User: My target is an antibiotic biosynthesis monooxygenase from Paracoccaceae: MHFIVNHLPIRADADWPEMARRFGDFAAGLKVSRPGVTSALLLRAGEEEAIVIVGYADLATLKDVSSNVAAPWFAENIRPYLSGPAARSVGEMLAGFA

The starting antibody Fv is: VH: QVQLQESGPGLVKPSETLSLTCTVSGFDIDLSDLHWVRQAPGKGLEWLGVIEPGVVTEYNTPFTSRLTISVDTSKNQFSLKLSSVTAADTAVYYCARQEWLTFDHWGQGTLVTVSS VL: EIVLTQSPDFQSVTPKEKVTITCRASQSVRKNLHWYQQKPDQSPKLLIKHATTLQSGIPSRFSGSGSGTDFTLTINSLEAEDAATYYCQQSKYWKYTFGQGTKLEIK

Co-folded model of the target and the binder:
């Protein structure tokens, strides 16, 4: 199981309820259409910071879905809320549950 | 052993298109944010743009009409095209990888001269 | 657009002395400020990331401080090999920007 973690700098004037609604709709769609996506979370980490965590069954699914589905959708729907670039990490789950 | 290396013509005529390729190794190009930065002779560093996973690009404002950054993941390469060049585009061009919002690895740079 | 203004533009320095370079951002970049060293005819090298974190393999005589708009790069006990141009860079906002550079020469 692999995860992408994005730290998102959020604009001071961002509409958090609308951003969350867009993400929630997208995540619900992914759950149905992409069985290799194991989780999709949007976290409020501060007044001007969000964290997005997306889990994948394997690295190949991560590369396919993140590049062909998630990244284009984020660029159109979430990037307008950002004040600047996101920091991204990819990790393999070594322990725990999700 | 992350490596990046620029390649392309060192001389370009005014009004033509500057084309450069960066060949990478030691990391997953599919998962990386890949940048072009240039430096005119005797001047400072100027950020040109980035290509992110999903072929998502961001360009510095002066270049939005002339710059194209693209990637060929099967060749471990990403490329820069800058159209309608002038002498002001003479610079050393660097490719760089971003890791956690920093440029942790850079190519050696390649000088491109725009001259008749 | 975030403007980064470095000071000084140029400094001639004696080995073993302490050197301080400043970078001022036109608005807060919080901790998203990084420092690079560029020696003549070489590509830039990352020194300090996120204002204060020393990059792996960089000598401990280099340190960074600051947050928000005012940042400092310090070289304790300067060595001859530290003669270079130093740049700050911000990554808080979409257009990455660099400071104009600070050139250090050895007396």

Where do they meet?

Expert: The modelled site spans helical residues including K63, A75 and R79, a loop from L82 to A86, and a strand from A87 to V90. Target residues have no prefix, while H: and L: mark the binder's heavy and light chains, each numbered sequentially. All structures and outcomes here are computed, not measured.

User: What does H:D33Q + L:W94Q do?

Expert: H:D33 forms a salt bridge with R88, and L:W94 rests on G84 and P85. Replacing both brings a large predicted loss, and the candidate cannot be placed reliably on the target. Losing the charge, the broad ring or both could be responsible.

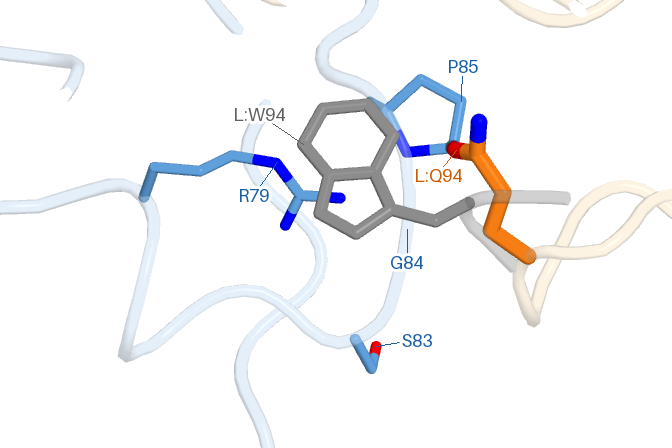
L:W94Q near R79, S83, G84 and P85, with the old side chain gray, the new one orange and target residues blue. The close-ups each come from a single predicted structure, whose polar contacts are dashed; some don't hold up in repeat predictions, and the text doesn't count them.

User: How about L:Y96H?

Expert: L:Y96 lies against P85. The swap is a predicted loss. Histidine finds no lasting partner, H:L101 leaves P85, H:P53 leaves R88, and a backbone hydrogen bond to R88 passes from H:L31 to H:D30. The larger ring probably covers the proline better.

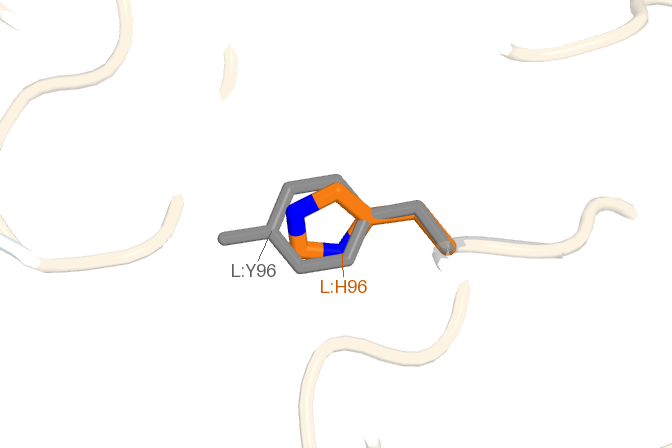
L:Y96H, with the old binder overlaid on the new pose.

User: And H:L31K?

Expert: H:L31 packs against K63 while its backbone hydrogen-bonds to R88. A large predicted loss follows, with no dependable pose. Lysine likely puts like charges together where leucine could lie along the hydrocarbon stem of K63.

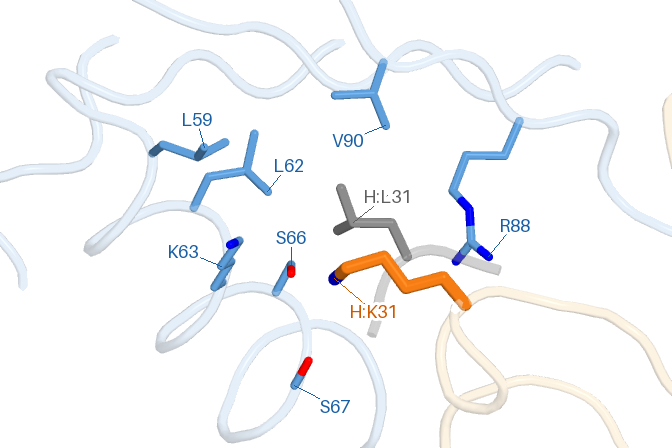
H:L31K among target residues including L62, K63, R88 and V90.

User: What happens with H:E52D + L:S91R?

Expert: H:E52 pairs with R79, and L:S91 only grazes P85. Together the swaps give a predicted loss. The shorter aspartate misses R79, while arginine bonds to the P85 backbone and leans on A87. The pose shifts, and H:D33 loses its salt bridge to R88. The new contacts apparently fail to repay the broken charge pairs, though neither swap is isolated.

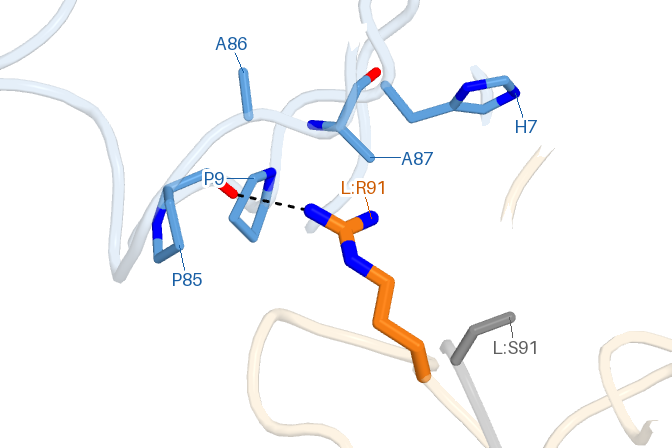
L:S91R near H7, P85, A86 and A87, with the old binder overlaid on the new pose.

User: What about H:V56T?

Expert: H:V56 sits against A75. This candidate shows a predicted loss. Threonine merely brushes R79, and the binder moves, drawing H:P53 off R88 and H:W100 off target H7 and A87. A hydroxyl in place of a methyl probably suits the nonpolar alanine poorly.

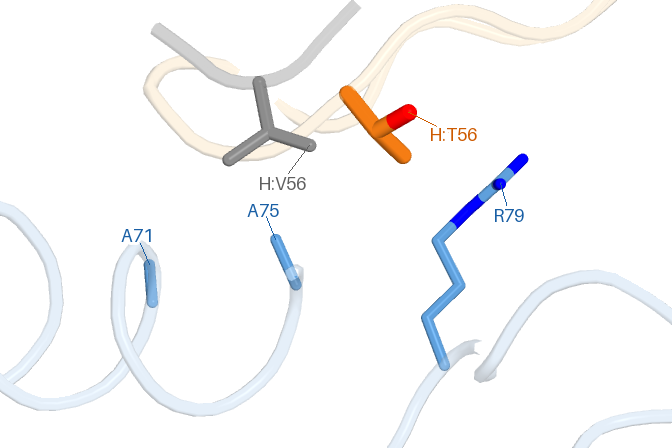
H:V56T beside A71, A75 and R79.

User: How does H:W100Q fare?

Expert: H:W100 spreads over target H7, A87, R88 and S89. Glutamine yields a predicted gain, so this candidate replaces the start as the incumbent, the best design so far. H:Q100 hydrogen-bonds to S89, suggesting that this stretch of strand prefers a polar partner to a bulky ring.

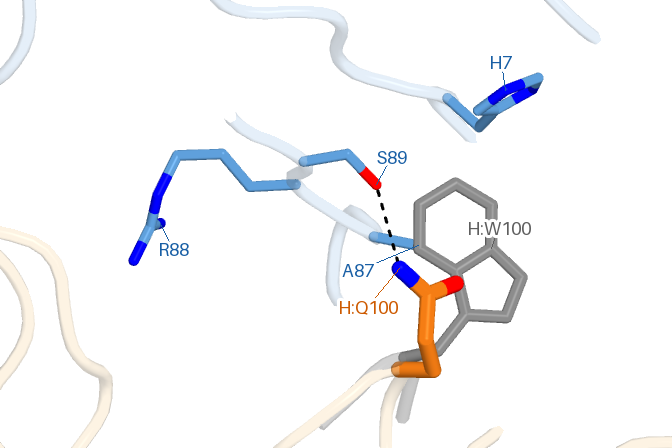
H:W100Q with target H7, A87, R88 and S89.

User: On that incumbent, what does H:V56S do?

Expert: Here H:V56 contacts both A71 and A75. The predicted loss is large. Serine just skims R79, and although H:V55 settles against A71, the H:E52 salt bridge and H:P53 packing disappear. As with threonine, the likely problem is too little nonpolar surface facing the helix.

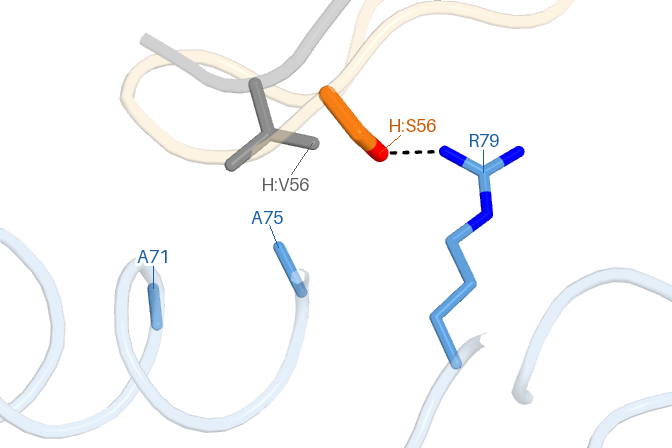
H:V56S beside A71, A75 and R79.

User: And H:S32E?

Expert: H:S32 hardly reaches R88. The prediction is essentially unchanged. Glutamate stays just as marginal, so an opposite charge nearby does not guarantee a salt bridge.

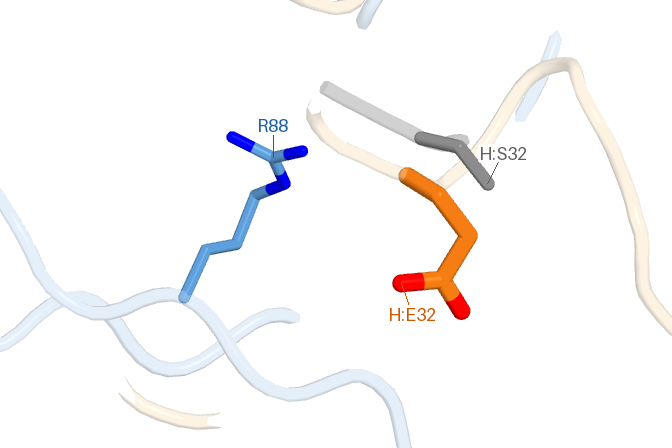
H:S32E next to R88.

User: What about H:S32Y?

Expert: The incumbent still has serine at the fringe of R88. Tyrosine comes out about level and is not kept. It too only grazes R88, so this position seems to contribute little.

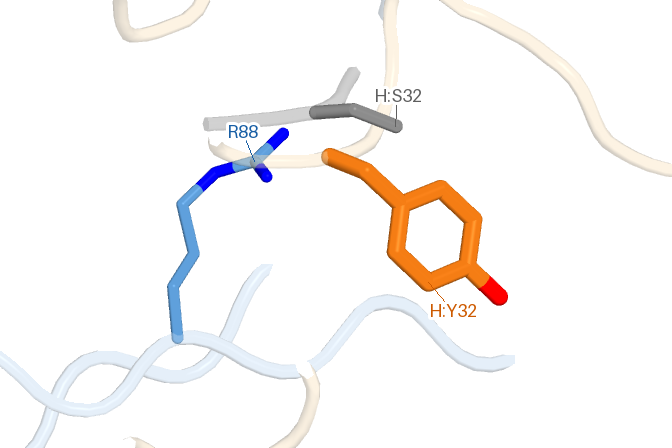
H:S32Y next to R88.

User: What comes of H:V55A + H:E99N?

Expert: Neither H:V55 nor H:E99 touches the target consistently. The pair produces a predicted gain and joins H:W100Q in the incumbent. The new residues make no stable contact either, so the contacts do not explain the result, and neither swap can take sole credit.

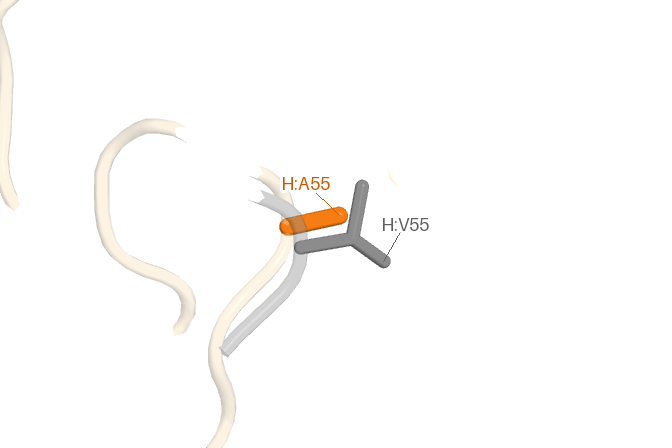
A close view of H:V55A.

User: How about H:L31I + H:D33A?

Expert: H:L31 now packs against K63 and V90, with its backbone bonded to R88, and H:D33 pairs with R88. The result is a large predicted loss. Isoleucine keeps leucine's contacts and adds L62, but alanine loses hold of R88, and L:Y93 leaves S83. The missing salt bridge is the likelier cause, though the swaps are not separated.

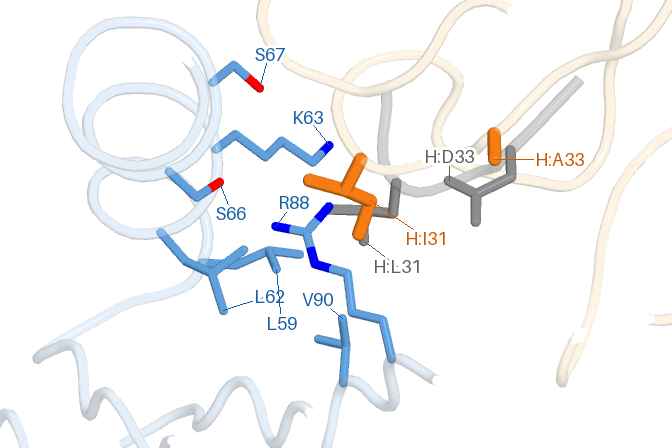
H:L31I + H:D33A among target residues including L62, K63, R88 and V90.

User: What does H:E58Q change?

Expert: In the incumbent, H:E58 makes a salt bridge with R79. There is no clear predicted gain or loss, so glutamate stays. Glutamine keeps only a faint contact with R79. This bridge may be dispensable because H:E52 can pair with the same arginine.

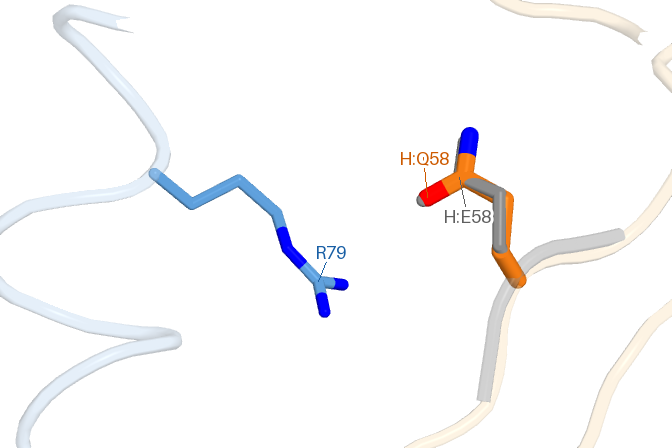
H:E58Q beside R79.

User: And H:G54R?

Expert: H:G54 lies just within reach of S67 and A71. Arginine causes a large predicted loss. It presses against S67 and bonds to its backbone, and packing grows around L62 and K63, but H:V56 comes off A75. The added bulk may displace that contact, or the loop may need glycine's flexibility.

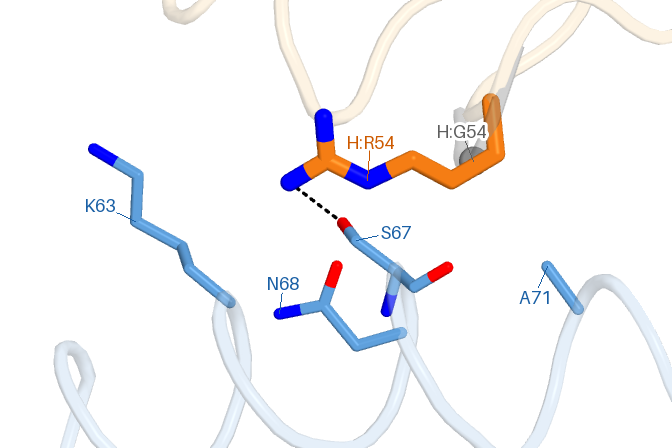
H:G54R near K63, S67, N68 and A71.

User: What happens with L:Y93G?

Expert: L:Y93 rests on S83. Removing the ring gives a predicted gain, and the swap enters the incumbent. Glycine only brushes G84 and P85, but elsewhere H:D28 packs against K63, the H:D30 backbone bonds to S67, and H:L31 reaches L62. Less bulk may let the heavy chain settle against the helix, although similar contacts also appear in losing candidates.

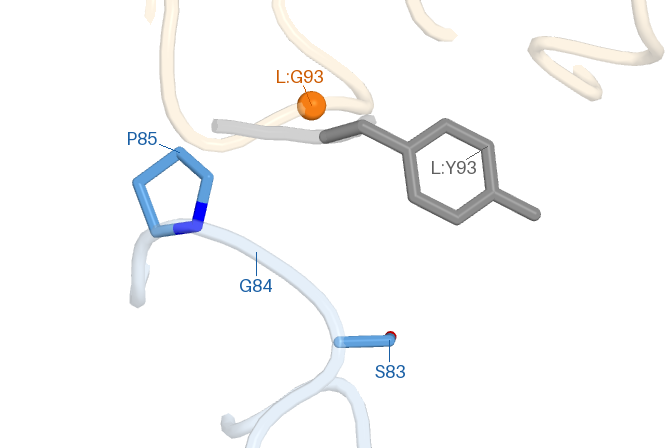
L:Y93G beside S83, G84 and P85.

User: How does H:S32Y + H:Q100R compare?

Expert: H:S32 skims R88, while H:Q100 hydrogen-bonds to S89 and the R88 backbone. The candidate is predicted to roughly tie, leaving the incumbent in place. Tyrosine remains peripheral and arginine retains the S89 bond, while H:V56 gains contact with R79 and H:L31 leaves K63. This fits the idea that a polar partner for S89 is what counts at H:100.

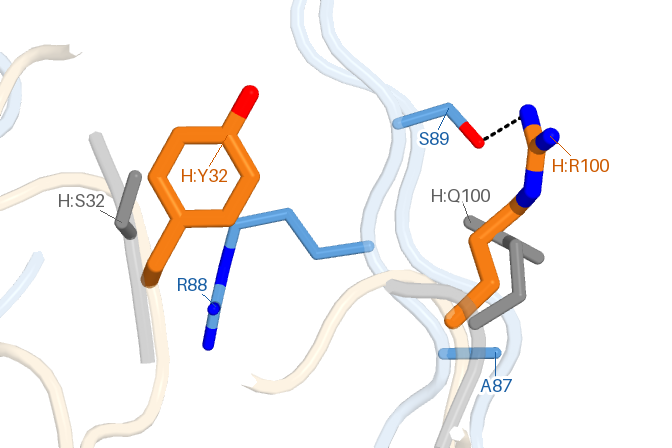
H:S32Y + H:Q100R with A87, R88 and S89.

User: What about L:K92N?

Expert: L:K92 lightly touches S83, G84 and P85. The prediction hardly moves, and lysine is retained. Asparagine makes the same glancing contacts, so the charge probably matters little here.

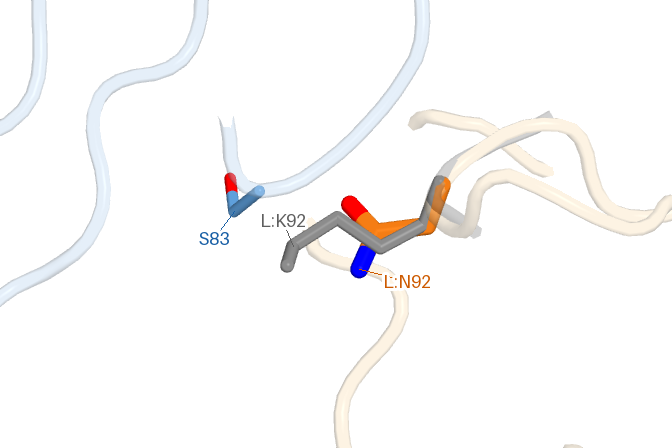
L:K92N near S83.

User: Which design ranks best overall?

Expert: The incumbent carrying H:V55A + H:E99N + H:W100Q + L:Y93G, with a confidently modelled interface and a large predicted gain over the start: VH: QVQLQESGPGLVKPSETLSLTCTVSGFDIDLSDLHWVRQAPGKGLEWLGVIEPGAVTEYNTPFTSRLTISVDTSKNQFSLKLSSVTAADTAVYYCARQNQLTFDHWGQGTLVTVSS VL: EIVLTQSPDFQSVTPKEKVTITCRASQSVRKNLHWYQQKPDQSPKLLIKHATTLQSGIPSRFSGSGSGTDFTLTINSLEAEDAATYYCQQSKGWKYTFGQGTKLEIK

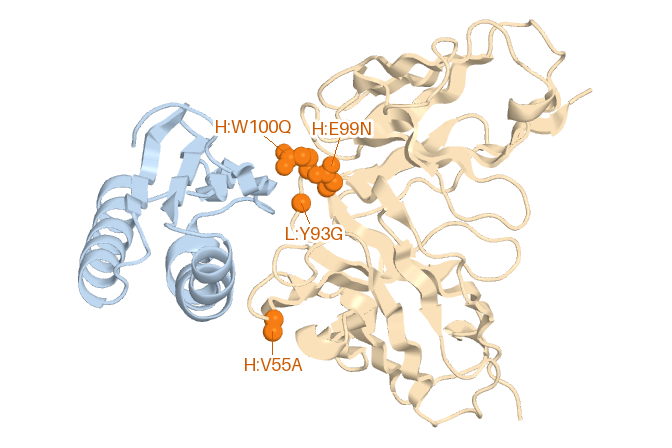
The whole final complex, with the target pale blue, the binder pale orange and side chains that differ from the start as orange spheres.

User: What does this target want from a binder?

Expert: The predictions favor acidic side chains facing its basic ones: H:D33 at R88, H:E52 at R79 and H:D28 at K63. The evidence for H:D33 and H:E52 comes from paired swaps, and H:D28 is never varied. They also favor aliphatic residues against the helices, with H:L31 on L62 and K63 and H:V56 on A75. Around P85, the modelled interface uses the rings of L:W94 and L:Y96 together with H:L101.

At H:100 they favor a polar side chain that can bond to S89, and at L:93 glycine over tyrosine. H:V55A + H:E99N helps as a pair, for unclear reasons, while H:32, H:58 and L:92 tolerate the swaps tried. The predictions argue against lysine at H:31, arginine at H:54, small hydroxyl side chains at H:56, histidine at L:96, and changes that break the H:D33 or H:E52 salt bridges.